# Mutating a minibinder against an Rpb7-like domain

A tyrosine at the very start of the target chain offers a binder both an aromatic ring and a polar hydroxyl. It belongs to a largely hydrophobic set of strands, bordered by charged residues from a helix and a loop. The target is an RNA polymerase Rpb7-like N-terminal domain-containing protein from Aconoidasida, and the binder is an 89-residue minibinder.

Target sequence: MYFVIEEWKNVIIKPSQLGPRYQQYIEDMLRNSVEGQCSVKYGYVICVIRIIHSEPGRVQDGTGMIVVKVKYQAIVFKPFKDEF

Starting binder: GRLITYASVERPGEGPRDVAKFEDDPEGGAYLSESERIDEAADETISTLRSGPLVDSVEILEESENVLRLRLRFGDSWIDITFRFRFEN

Modelled complex:
Amino acid sequence: MYFVIEEWKNVIIKPSQLGPRYQQYIEDMLRNSVEGQCSVKYGYVICVIRIIHSEPGRVQDGTGMIVVKVKYQAIVFKPFKDEF
Amino acid sequence: GRLITYASVERPGEGPRDVAKFEDDPEGGAYLSESERIDEAADETISTLRSGPLVDSVEILEESENVLRLRLRFGDSWIDITFRFRFEN
């Protein structure tokens, strides 16, 4: 069964990715992290529709990477399984 | 046989990407022919995606015996999803 979900995800990017393509980089990283993954809660993530909110990035101590918390909408398929 | 659905997704400026392989209701439609079960799966897919929130429209780009290709539009963007239906043992 197909559903549309809204969820939060932390996306990690390099400081060099803060340039003019920043938003596309966030979208690409999010898509690569969630699309095609299967979870018990949501089943298969078919595709991300859009990012509806991004929080300002924060520098992660120790690594210098930037953590961006995003809220996104996605289409998922949750299968029904027979019980034996 | 079991009806297996393969999904791939394409976005503007990008090539298609295989994202999922799944089986919905393995006992649903047990008395139907293979073509009838594919038709039901395709109809349910279209109906469910069209009734979902946050998608402005669903256009059928291709519908054949075992392939359904849809364009989902939202705002100024779109996503094409190709569903391929196969019976497997």

All structures here are computed, so every effect on binding is a prediction rather than a measurement.

At the start, the binder's helix lies against target Tyr2, while binder Phe22 reaches target Tyr2, Tyr44, Ile46 and Phe77. At the charged edge, binder Arg11 and Arg17 form salt bridges with target Glu35.

## E23D and D24L

With E23D and D24L, binding is expected to fall below that of the starting design. Binder position 23, on strand 2, only grazes the target either way, and loop residue 24 rests on target Phe77 as aspartate or leucine. Binder Arg17 even gains a hydrogen bond to target Asn32, so the contacts leave the loss unexplained.

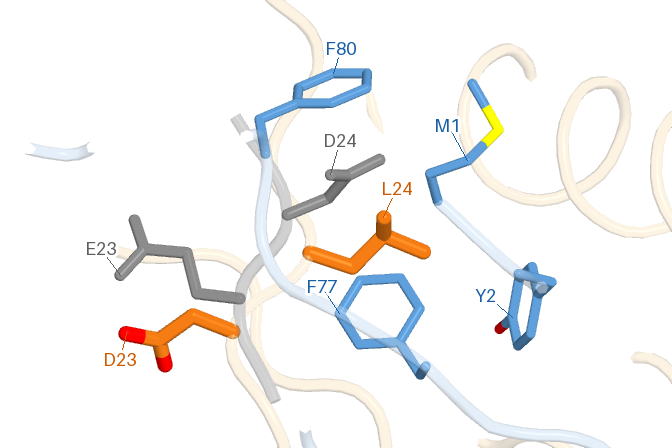
E23D and D24L with target Tyr2, Phe77 and Phe80, showing old side chains in gray, new ones in orange and target residues in blue. In every panel, a dashed line is a polar contact in that particular model; the text follows the consensus of the predictions, so the two can differ.

## E14H and L54Q

The E14H and L54Q mutant is predicted to lower affinity. In one binder loop, histidine gives up Glu14's salt bridge to target Arg31. In another, glutamine keeps Leu54's contact with target Gln73 but loses target Val4. Either loss could be responsible.

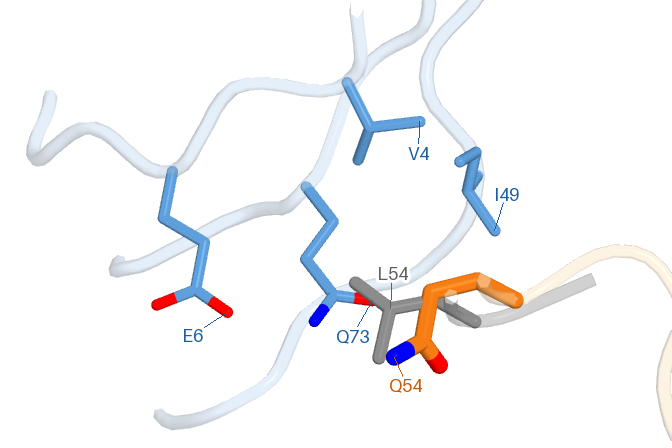
L54Q with target Val4, Ile49 and Gln73.

## K21R and L49I

K21R with L49I is a predicted loss for binding. Binder residue 21 just brushes target Tyr44 before and after. In the helix, Leu49 touches target Tyr2 and Ile75, whereas isoleucine reaches only Ile75. Branching nearer the backbone may fit less well, though the two mutations cannot be separated.

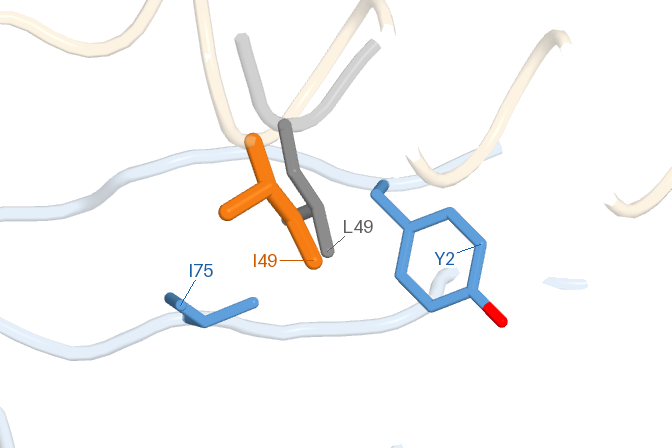
L49I with target Tyr2 and Ile75.

## R11L and F22W

The modeled effect of R11L with F22W is sharply reduced engagement, and the mutant has no reliable bound arrangement. Leucine cannot reproduce binder Arg11's salt bridge to target Glu35 or its hydrogen bond to the backbone of target Val48. Tryptophan may also crowd the space that binder Phe22 fills.

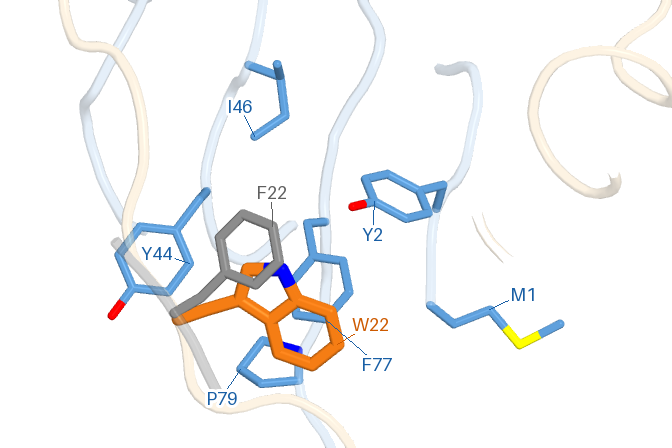
F22W laid onto the earlier design's pose, with target Tyr2, Tyr44, Ile46 and Phe77.

## F74H

My read of the prediction for F74H is a probable loss in affinity. Histidine on strand 4 still meets target Ile49, but binder Leu49 loses target Tyr2. A polar ring is plausibly a poorer partner for isoleucine. The starting design remains the best so far.

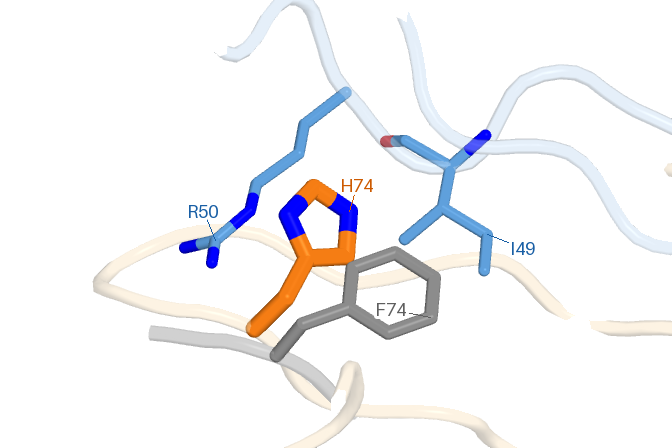
F74H with target Ile49 and Arg50.

## S47R and T48S

With S47R and T48S in the helix, binding is expected to increase. Binder residue 47 has no lasting target contact in either form. Ser48 keeps threonine's packing against target Tyr2 and adds a hydrogen bond to its backbone, while binder Pro53 gains target Val4. The smaller side chain may let the helix settle better, though serine is not tested alone. Both mutations carry forward.

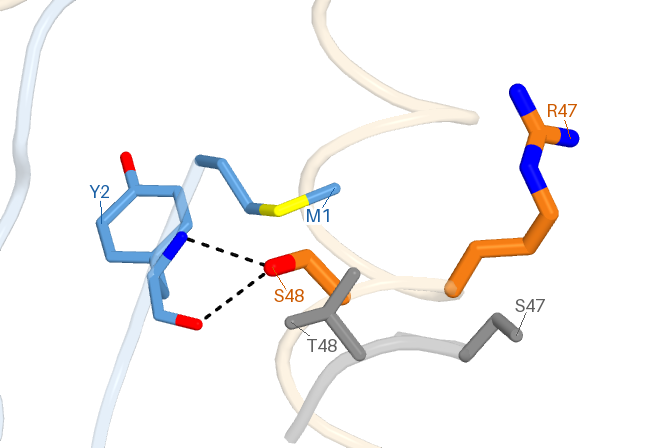
S47R and T48S with target Met1 and Tyr2.

## D39E and T45V

The D39E and T45V mutant is computed to weaken binding relative to the best design so far. Binder residue 39 stays clear of the target, and Val45 touches target Tyr2 as threonine does. However, the newly gained Ser48 hydrogen bond and Pro53 contact disappear, as does binder Leu49's contact with Tyr2. This suggests a shifted helix, for which a new backbone hydrogen bond from binder Leu54 to target Arg50 does not compensate.

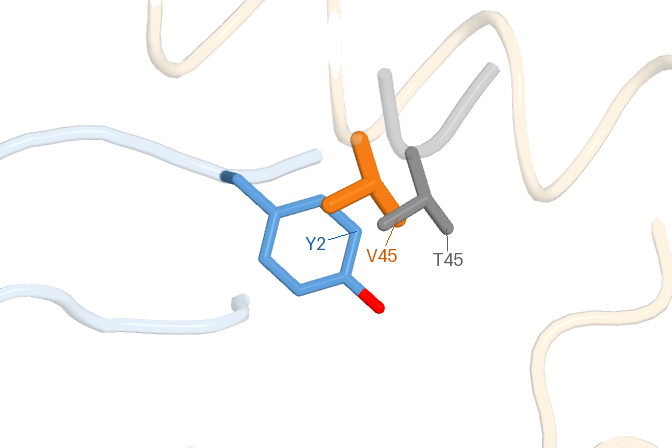
T45V with target Tyr2.

## G52L and I81L

G52L with I81L is a predicted gain. Binder Gly52 makes no stable contact, but leucine in this loop reaches target Tyr2, Phe3, Val4 and Ile75. On strand 5, residue 81 keeps target Ile46.

Elsewhere, binder Arg17 gains packing and a hydrogen bond with target Asn32, and the backbone of binder Lys21 bonds to target Tyr44. The binder loses the Ser48 hydrogen bond, Val9's contact with target Cys47 and Phe22's with target Tyr2. Covering a hydrophobic patch with Leu52 is an appealing explanation, but I81L may contribute. Both carry forward.

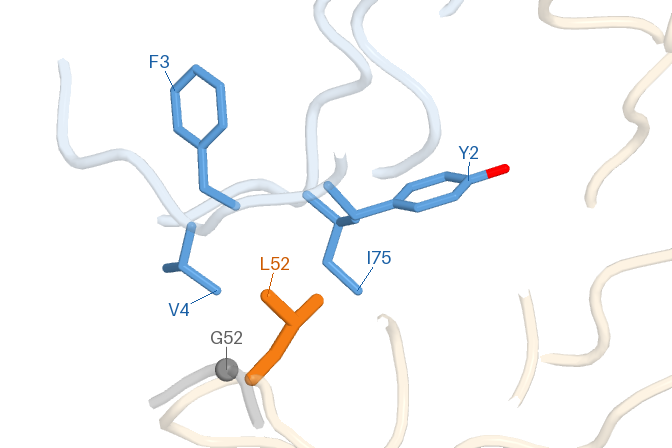
G52L with target Tyr2, Phe3, Val4 and Ile75.

## F74L

F74L leaves modeled engagement comparable to the best design so far. Binder Phe74 now touches target Ile49 and Ile75, and leucine retains only Ile49. Alongside the earlier histidine result, this suggests that hydrophobicity matters more here than a ring. Phe74 stays.

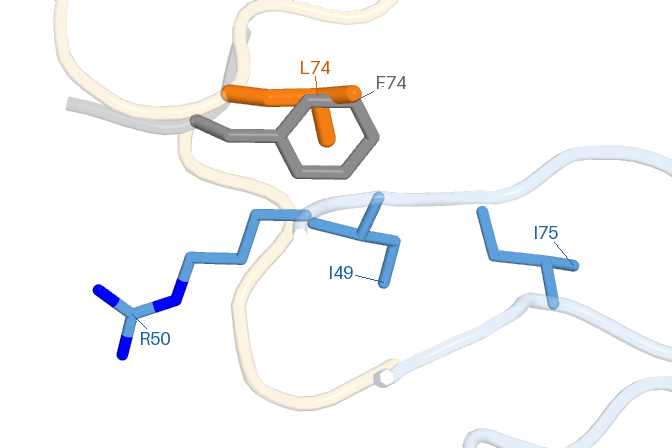
F74L with target Ile49, Arg50 and Ile75.

## R11W and E23K

I read the prediction for R11W with E23K as a likely drop in affinity. Binder Trp11 lies against target Arg31 and Val48 and hydrogen-bonds to target Glu35, but arginine's salt bridge and backbone bond are gone. Binder residue 23 still only skims target Pro79. I suspect the missing arginine, without excluding the charge reversal at 23.

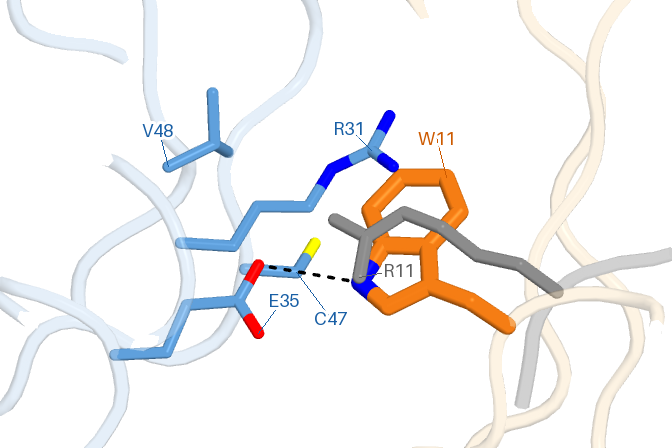
R11W with target Arg31, Glu35 and Val48.

## D25E and L54E

With D25E and L54E, binding is expected to stay level. Binder residue 25 remains off the interface, while residue 54 trades target Ile49 and Gln73 for Val4. Among other shifts, binder Ser48 regains its hydrogen bond and binder Glu14 loses its salt bridge. These exchanges may cancel, and neither mutation is kept.

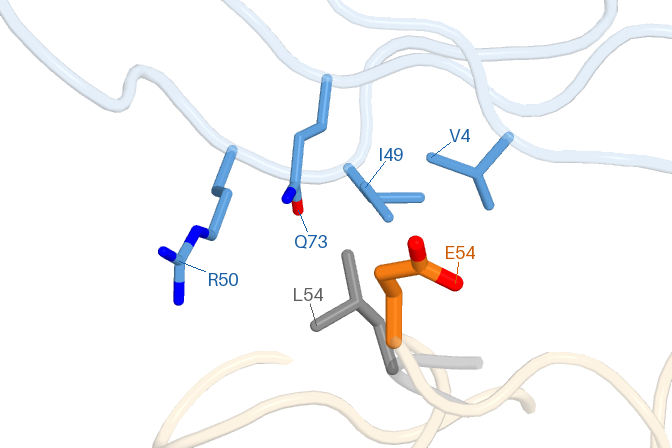
L54E with target Val4, Ile49, Arg50 and Gln73.

## D24Y

The D24Y mutant is predicted to preserve affinity. Tyrosine rests against target Phe77 as aspartate does, and the larger ring finds no additional partner. Binder Asp24 stays.

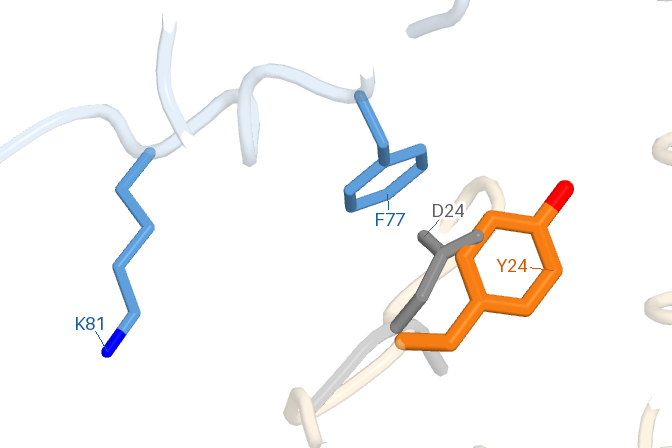
D24Y with target Phe77 and Lys81.

## A20V

A20V is neutral for predicted binding and is not kept. Either side chain on strand 2 contacts target Tyr44. Binder Ser48 recovers its hydrogen bond, but binder Arg17 and Lys21 lose theirs to target Asn32 and Tyr44, so the extra bulk seems to buy nothing.

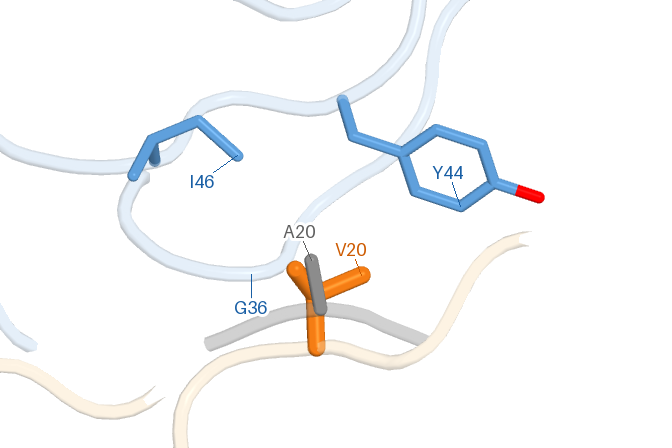
A20V with target Gly36, Tyr44 and Ile46.

## K21E

Computed engagement with K21E is about the same as for the best design so far. Binder residue 21 bonds to target Tyr44 through its backbone, which probably explains why reversing the side chain's charge matters little. Lys21 stays.

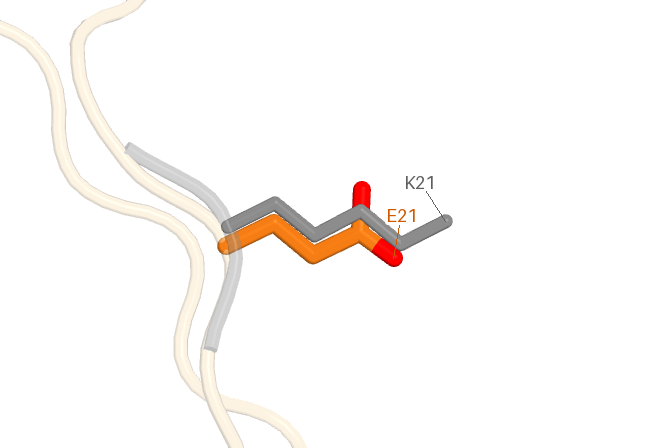
K21E, with no target residue near enough to draw.

## R11D and V19N

My reading of R11D with V19N is a large predicted loss. Binder Asp11 forms a salt bridge with target Arg31 but abandons target Glu35 and the Val48 backbone. On strand 2, Asn19 replaces valine's packing against target Ile46 with hydrogen bonds to that residue's backbone and to Glu35. An acid near Glu35 and the cost of stripping water from asparagine could both outweigh the new bonds.

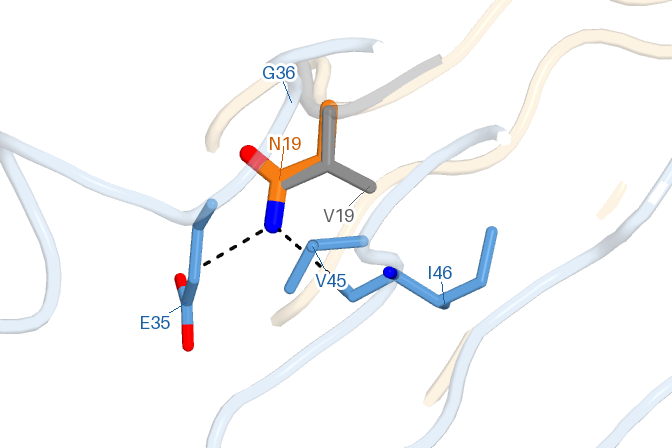
V19N with target Glu35, Gly36 and Ile46.

## D24N and E44D

With D24N and E44D, binding is expected to hold steady. Binder Asn24 keeps the contact with target Phe77, suggesting that the charge is dispensable, and helix residue 44 has no stable target contact either way. Neither is kept.

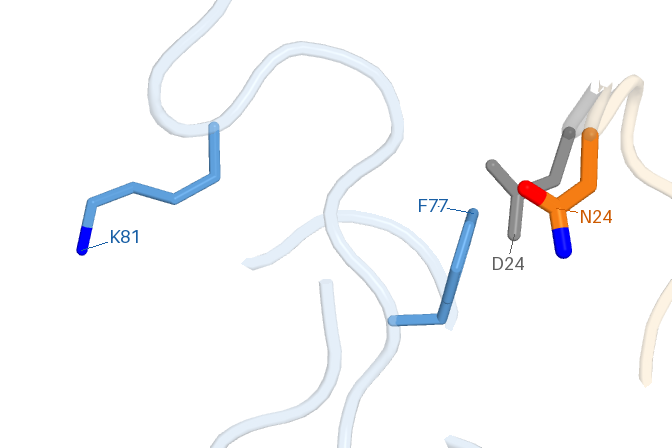
D24N with target Phe77 and Lys81.

## I79V

The I79V mutant is predicted to enhance affinity and carries forward. Shortening this strand 5 side chain reduces its packing against target Cys47 to a glancing touch. Binder Phe22 also loses target Tyr44, and binder Phe83 loses target Tyr2. Relief of crowding is conceivable, but the contacts do not explain the gain.

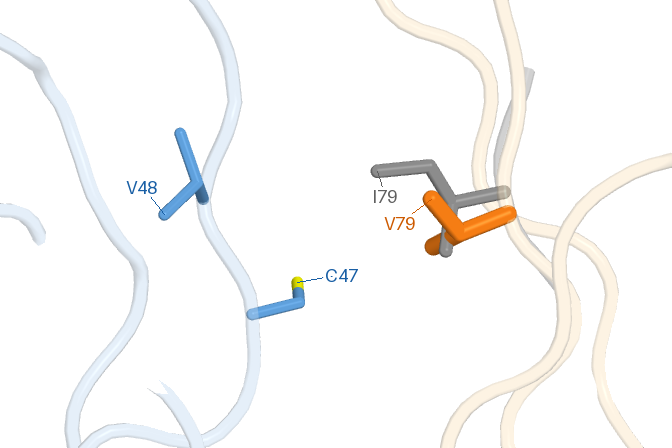
I79V with target Cys47 and Val48.

## R17G

R17G is a loss for modeled binding. Glycine on strand 2 removes the salt bridge to target Glu35, the hydrogen bond to target Asn32 and packing against Arg31 and Asn32. Binder Val19 also loses its packing, perhaps because the strand loosens. Contacts regained by binder Val9 and Phe22 apparently fall short, and Arg17 stays.

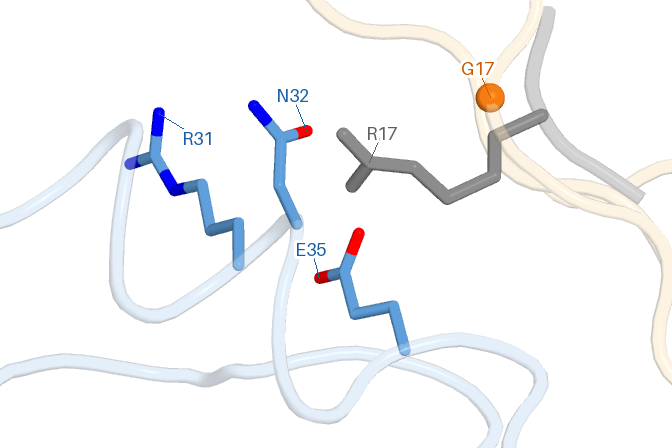
R17G with target Arg31, Asn32 and Glu35.

## D39R

D39R has no real effect on predicted engagement and is not kept. Neither side chain at this helix position makes a persistent target contact, which fits its tolerance of a charge reversal.

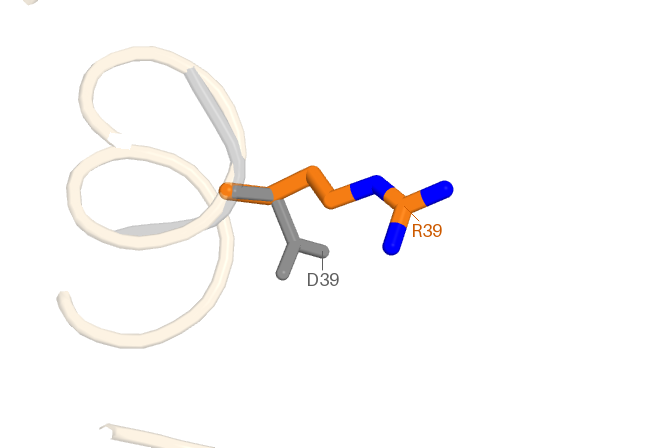
D39R, with no target residue within drawing range.

## The design with S47R, T48S, G52L, I79V and I81L

The best design overall carries these five mutations. It is predicted to bind far better than the start, and its interface is modeled with confidence.

Final binder: GRLITYASVERPGEGPRDVAKFEDDPEGGAYLSESERIDEAADETIRSLRSLPLVDSVEILEESENVLRLRLRFGDSWVDLTFRFRFEN

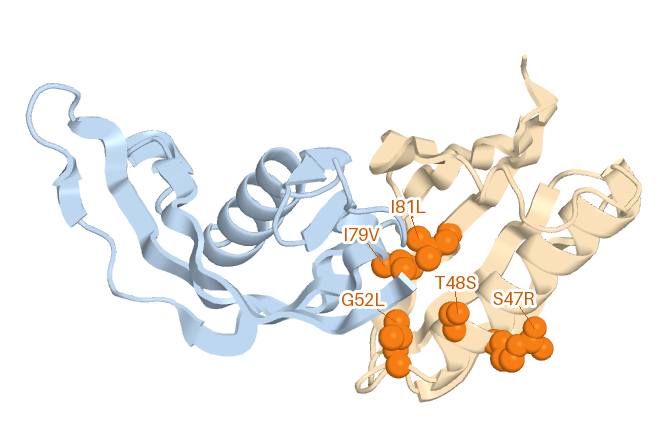
The final complex, with the target in pale blue, the binder in pale orange and side chains that differ from the start as orange spheres.

## What this target wants from a binder

At the charged edge, the predictions favor arginines at binder positions 11 and 17. Both pair with target Glu35, while also bonding to the target's Val48 backbone and Asn32, respectively. The case for Arg17 rests on a single mutation. Every Arg11 replacement fares worse too, but always alongside another change.

Across the target's strands, they favor hydrophobic side chains: binder Leu52 on target Tyr2, Phe3, Val4 and Ile75, binder Leu49 on Tyr2, binder Val19 and Leu81 on Ile46, and binder Phe22 on Phe77. Phenylalanine or leucine serves at binder position 74, against target Ile49. Smaller residues are favored at two binder positions, valine at 79 and, in company with Arg47, serine at 48.

The predictions argue against removing either interface arginine or putting a polar ring at binder position 74. With less certainty, they also disfavor a polar residue at 19, tryptophan at 22, valine at 45 and isoleucine at 49. Charge reversals at binder positions 21 and 39 appear tolerated, while extra bulk at 20 or 24 brings no predicted benefit.